# Substitutions in a minibinder against an HTH marR-type domain-containing protein

The target was an HTH marR-type domain-containing protein from Actinomycetes.

Target sequence: MEAGTDVDVCTKWSETLRVYHNTSCELENELQAKHDLGLSEFEVLLILGRACGEQAGYKARMKDIEAEMYLSQSALSRTVTRLEKAGLVTRAACDFDRRANFLMLTPSGLERFEAAKPTHRAVLVKHLTDPAASARAETCA

Starting binder sequence: SSKFRRWFRFLLRNFFKYFKEKGSSLKDIFKFLLEVAKQAGYSDLKEIIEEFVSFLKENGIDGISEEDLLSFVKERPDFSDFFKNQ

All structures and binding effects described here were computed, not measured, and may be mistaken.

## W7T

Binder W7, in helix 1, hydrogen-bonded to the backbone of target L105 and lay against T106, P107 and L110. The threonine mutant came out behind the starting design in the prediction. It could not be placed reliably on the target, probably because threonine is too short to replace the indole's packing and hydrogen bond.

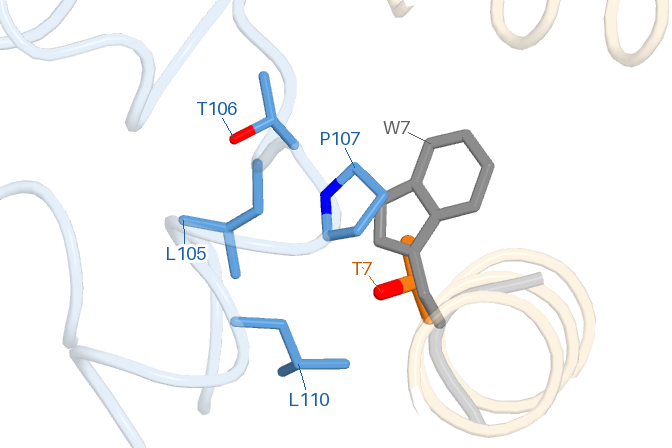
W7T beside target L105, T106, P107 and L110, with the old side chain gray, the new one orange and target residues blue. In every panel, a dashed line is a polar contact in that particular model; the text counts only contacts that most of the models share.

## F32Q

Glutamine replaced binder F32, a helix 2 residue resting on target A92, C94, F96 and F102. The predicted effect was negative. No dependable binding mode emerged, suggesting that a polar amide suited this nonpolar patch poorly.

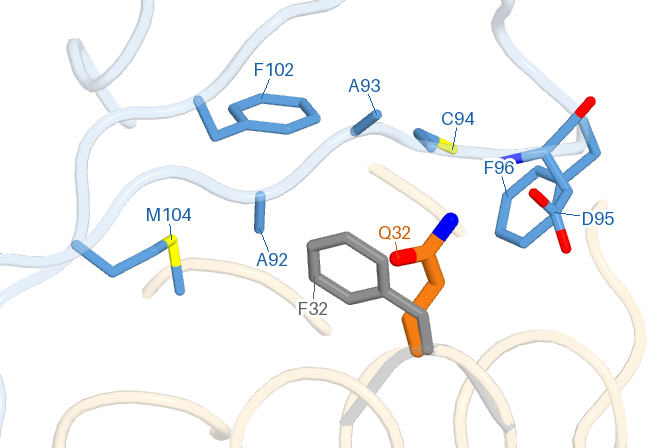
F32Q with target A92, C94, F96 and F102.

## L11Q

Binder L11, in helix 1, touched target M104. With glutamine here, predicted affinity increased greatly, and the mutant became the working design. Q11 kept the M104 contact and added a hydrogen bond to the target L105 backbone, which a leucine side chain cannot form. Elsewhere, binder Q39 gained hydrogen bonds to target T90 and the R91 backbone, and binder A40 met target P107. Satisfying polar groups along the target's strands may have seated both helices better.

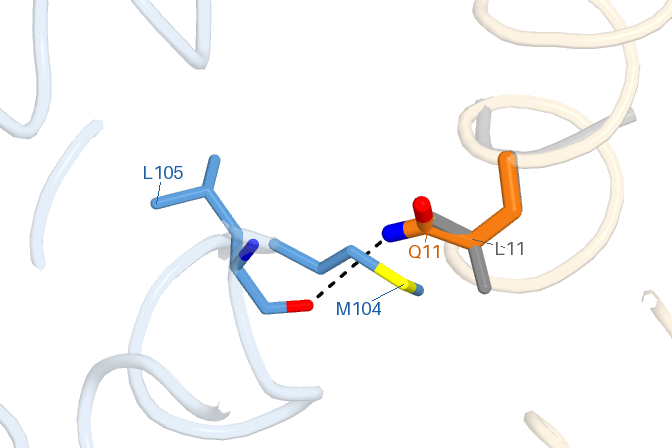
L11Q beside target M104 and L105.

## F79K

Binder F79, a loop residue with no lasting target contact, was changed to lysine. The substitution was predicted to be neutral and was not kept. K79 did not engage the target either, which probably explained the result.

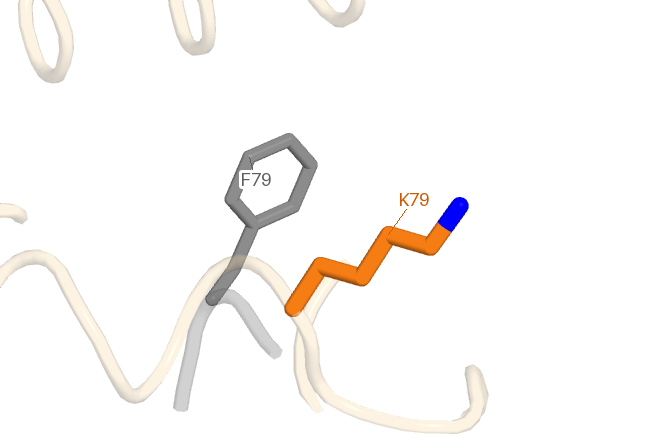
F79K, with no target residue near enough to be drawn.

## F15R

Arginine was placed at binder F15, in helix 1, where the ring had sat against target A60, F102 and M104. The modelled interface deteriorated severely. The binder's position became uncertain, plausibly because burying a charge among these hydrophobic residues is costly.

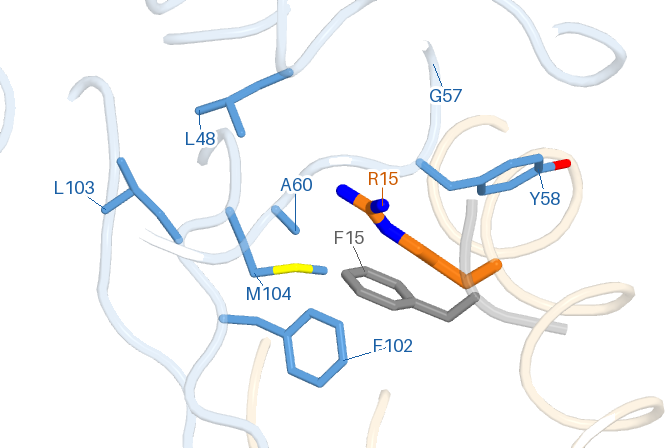
F15R among target Y58, A60, F102 and M104.

## V36W

Binder V36, in helix 2, contacted target M104. Its replacement by tryptophan was predicted to be strongly deleterious. No well-defined complex was obtained; the indole was probably too bulky for the space between the helix and the target's strands.

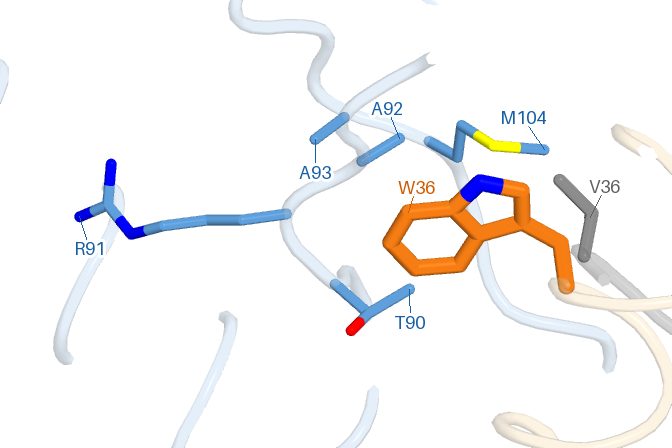
V36W near target T90, R91, A92 and M104.

## R6K, E21F and S24Y

In binder helix 1, R6 only grazed target L110 and E114, and E21 had no persistent partner, while loop residue S24 brushed target F96. Changing them to lysine, phenylalanine and tyrosine, respectively, left predicted affinity about the same, and the mutant was set aside. K6 formed a salt bridge with target E114, F21 stayed unengaged, and Y24 lay against target F96 and D97, hydrogen-bonding to the latter. These added contacts did not explain the lack of a net gain.

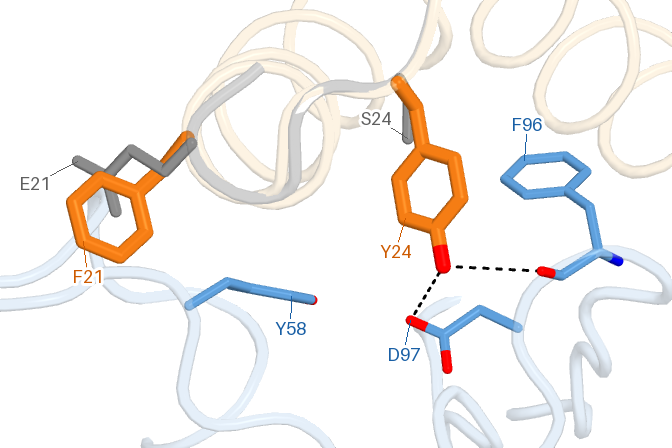
S24Y and E21F with target Y58, F96 and D97.

## F15N

Asparagine replaced the binder F15 ring that contacted target A60, F102 and M104. This mutant came out far behind the working design in the prediction and had no reliable placement. Since asparagine is uncharged, loss of the large nonpolar ring was a likely cause shared with F15R.

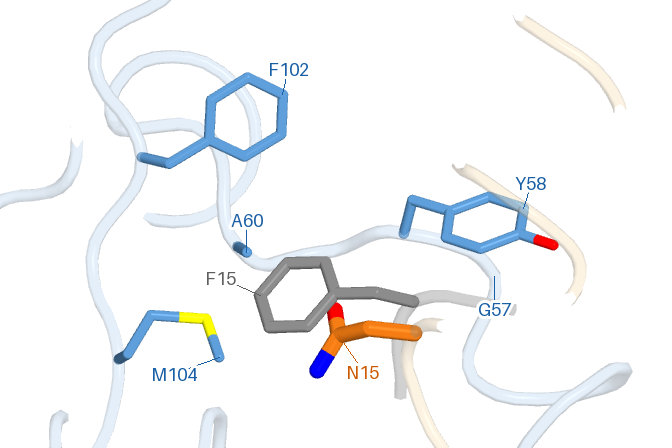
F15N beside target Y58, A60, F102 and M104.

## F10M

Binder F10, in helix 1, covered target G49, L105 and L110. Predicted affinity decreased when it became methionine. M10 reached the same residues, and binder N14 gained a hydrogen bond to the target L48 backbone. However, binder Q11 and Q39 lost their bonds to the target backbone, and binder W7 lost contact with target T106. The rigid ring may have held the binder in register better than a flexible chain did.

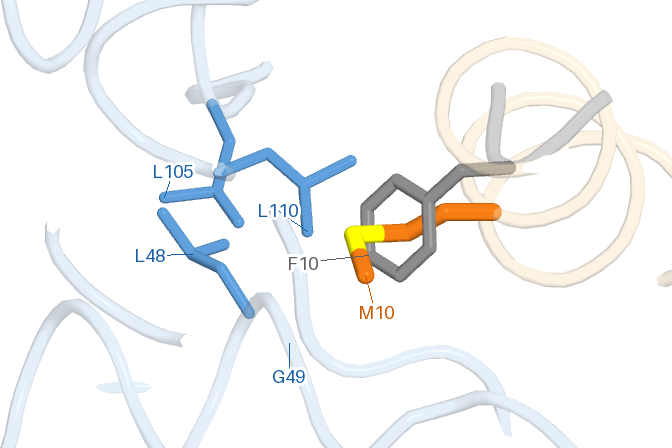
F10M with target L48, G49, L105 and L110.

## Y18M

Methionine replaced binder Y18, which leaned from helix 1 onto target Y58 and F102. The mutant came out about level in the prediction, and tyrosine was retained. M18 preserved both contacts, although binder K22 now lay near the like-charged target R61. Nonpolar bulk seemed sufficient here, even without a ring.

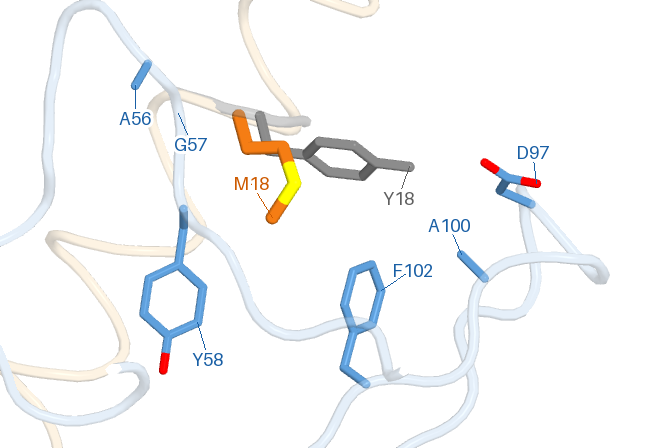
Y18M near target Y58, D97 and F102.

## F32Y

This substitution added a hydroxyl to binder F32, the ring lying on target A92, C94, F96 and F102. The modelled interface deteriorated. Y32 no longer touched target F102, and binder Q39 lost its hydrogen bonds to target T90 and R91. Accommodating the hydroxyl may have shifted helix 2.

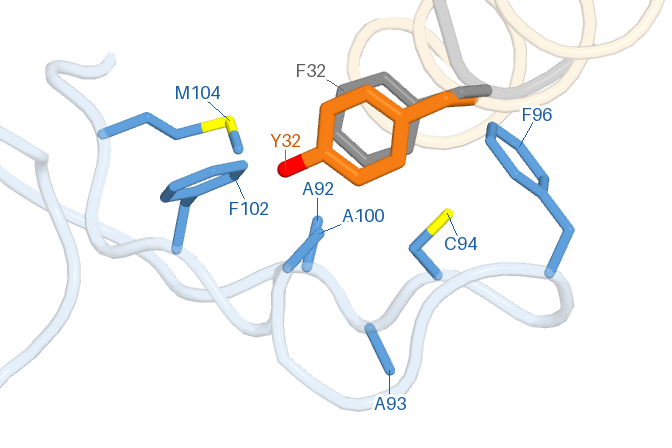
F32Y among target A92, C94, F96 and F102.

## Q11W, K31N and F32M

Binder Q11 touched target M104 and bonded to the L105 backbone. In helix 2, binder K31 lightly contacted target D95, and F32 occupied the patch around target C94. The predicted effect of introducing tryptophan, asparagine and methionine was strongly negative, and no trustworthy binding mode remained. Losing the Q11 hydrogen bond or the F32 ring could have been responsible, but the substitutions were not separated.

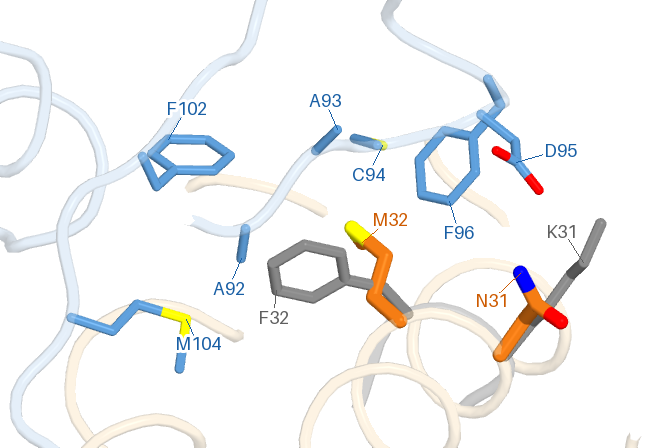
F32M and K31N with target A92, C94, D95, F96 and F102.

## N14Q, F19I and D28W

In binder helix 1, N14 skimmed target L48, A51 and C52, and F19 rested on target C94, F96 and F102. Binder D28, in helix 2, also met F96. With glutamine, isoleucine and tryptophan at these positions, predicted affinity decreased sharply. The binder had no clear placement, perhaps because packing around target F96 was disturbed, though no single substitution could be blamed.

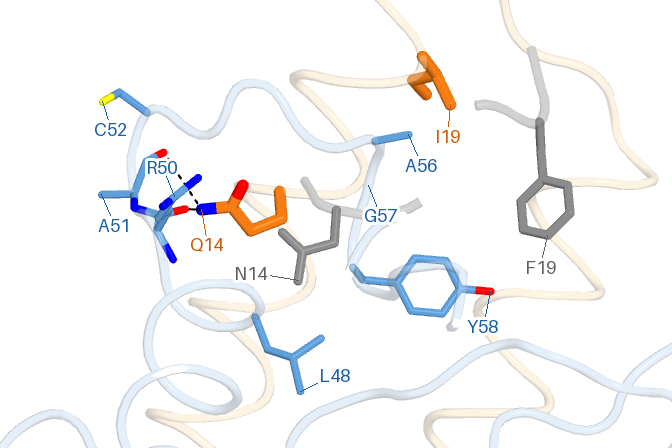
N14Q and F19I, shown with target L48, A51, C52 and Y58.

## F15Y

Tyrosine replaced binder F15 against target A60, F102 and M104. The substitution was predicted to be deleterious. Y15 kept those contacts and hydrogen-bonded to the target L103 backbone, but binder Q39 lost its bonds to target T90 and R91. The ring probably made tyrosine less damaging than arginine or asparagine, while its new bond may have come at the cost of the fit elsewhere.

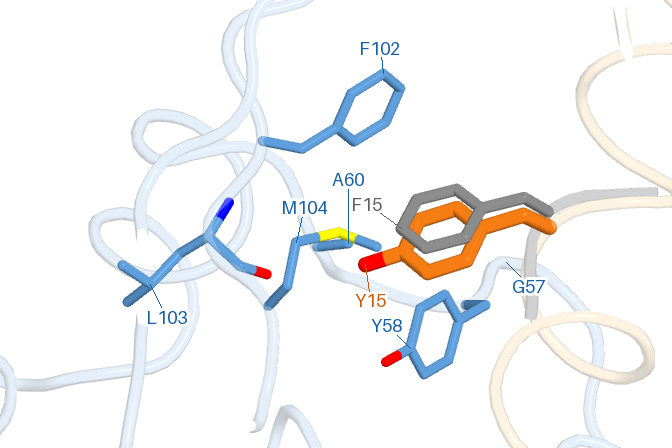
F15Y beside target A60, F102, L103 and M104.

## F15Y, Y18H and Q39R

Here F15Y, at the target A60, F102 and M104 patch, was combined with histidine at binder Y18, which touched target Y58 and F102, and arginine at binder Q39, which bonded from helix 2 to target T90 and R91. The mutant finished far behind in the prediction, without a dependable bound structure. The loss exceeded that of F15Y alone, suggesting a further cost from Y18H, Q39R or both.

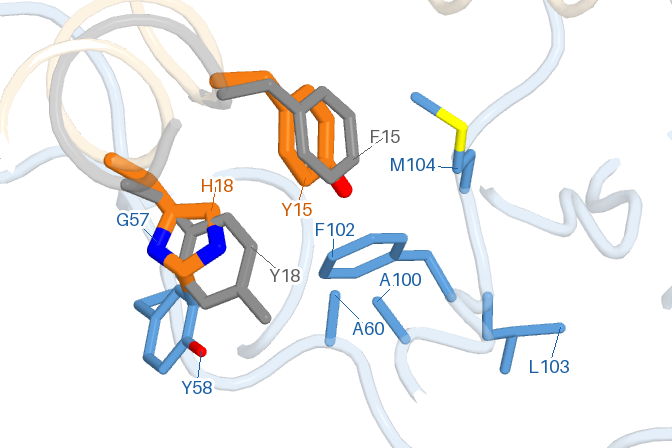
F15Y and Y18H with target Y58, A60, F102 and M104.

## S24Y

Binder S24, in marginal contact with target F96, was changed to tyrosine on its own. The modelled interface improved, and this mutant, which also carried L11Q, became the working design. Y24 lay against target F96 and D97 and hydrogen-bonded to D97; its length apparently let it bridge the two loops. At target P107, binder F4 gained contact while binder Y42 lost it. R6K, E21F or both had presumably masked the benefit earlier.

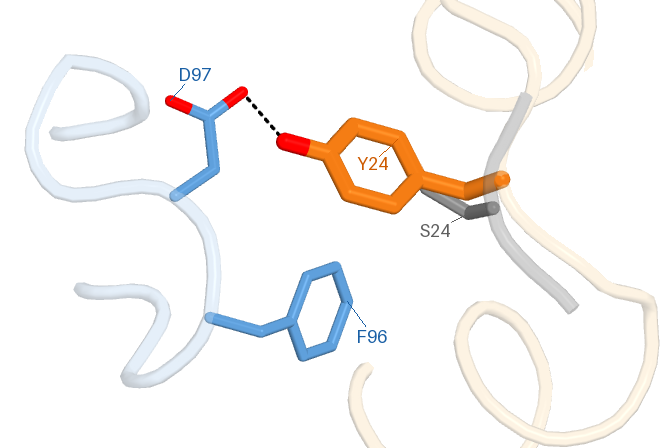
S24Y beside target F96 and D97.

## F10M in the Y24 background

Methionine again replaced binder F10 over target G49, L105 and L110. Relative to the updated working design, the predicted effect was strongly negative. M10 touched G49 and L110 but not L105, binder Q11 lost its bond to that residue's backbone, and binder F4 parted from target P107. The repeated loss of the Q11 bond supported a role for the F10 ring in positioning helix 1.

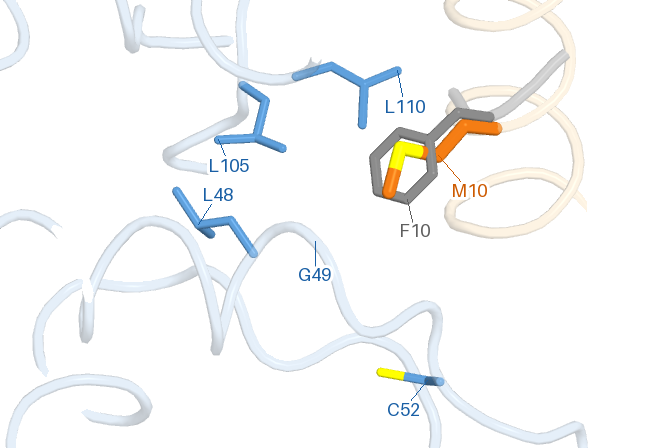
F10M near target G49, C52, L105 and L110.

## K3V, D28N and A40Q

Binder K3, in helix 1, formed a salt bridge with target E111, while D28 and A40, in helix 2, touched target F96 and P107, respectively. Substitution by valine, asparagine and glutamine was predicted to be beneficial, and all three entered the working design. V3 gave up the salt bridge but lay against target P107 and E111, N28 stayed on F96, and Q40 reached target T106 as well as P107. Binder Q11 also picked up packing against target M104. Fuller coverage around P107 may have helped, although the individual contributions were unresolved.

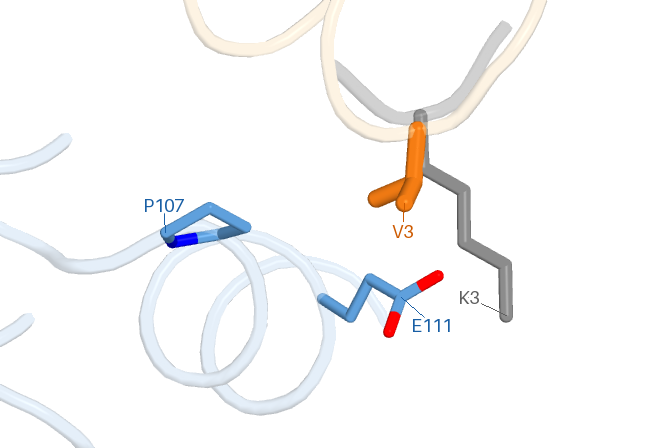
K3V with target P107 and E111.

## F32L

Leucine replaced binder F32 on target A92, C94, F96 and F102. Predicted affinity decreased steeply, and the complex could not be modelled with confidence. Together with the glutamine and tyrosine mutants, this suggested that the site favored a flat, wholly nonpolar ring, and that hydrophobicity alone was insufficient.

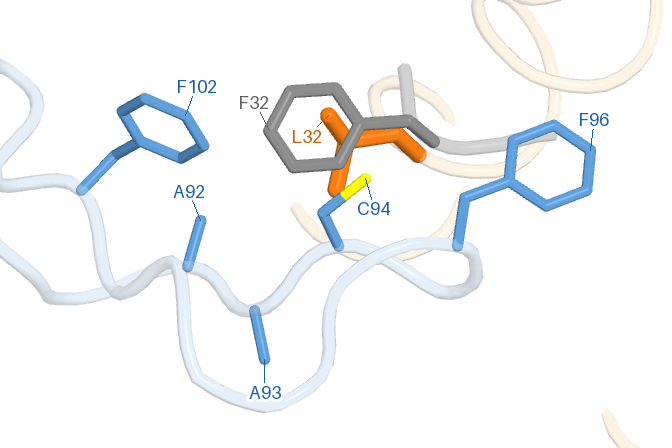
F32L beside target A92, C94, F96 and F102.

## Final design: K3V, L11Q, S24Y, D28N and A40Q

The best design overall carried these five substitutions. It came out far ahead of the starting design in the prediction, with a confidently modelled interface.

Final binder sequence: SSVFRRWFRFQLRNFFKYFKEKGYSLKNIFKFLLEVAKQQGYSDLKEIIEEFVSFLKENGIDGISEEDLLSFVKERPDFSDFFKNQ

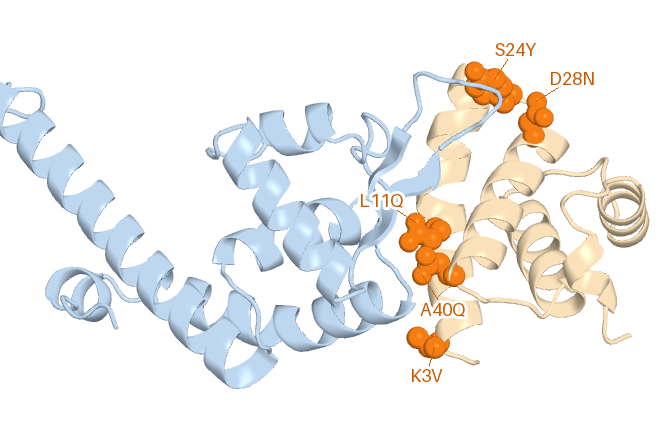
The final complex, with the target pale blue, the binder pale orange and side chains that differ from the start as orange spheres.

The predictions favored an aromatic core on the binder: W7 by target L105 to L110, F10 on target G49, L105 and L110, F15 on target F102 and M104, and F32 on target A92, C94, F96 and F102. Every replacement at these positions was deleterious in the models. Binder F19 shared the patch around target F96 but was never varied alone.

Around this core, the models favored glutamine at binder position 11 to bond to the target L105 backbone, tyrosine at 24 to reach target F96 and D97, and intact hydrogen bonds from binder Q39 to target T90 and R91. Binder V3, N28 and Q40 were favored as a set, and position 18 tolerated methionine.

The predictions disfavored polar, charged or smaller side chains in the core, an added hydroxyl on binder F15 or F32, and tryptophan's bulk at V36. Mutants that gained a hydrogen bond while losing those of binder Q11 or Q39 still came out behind in the prediction.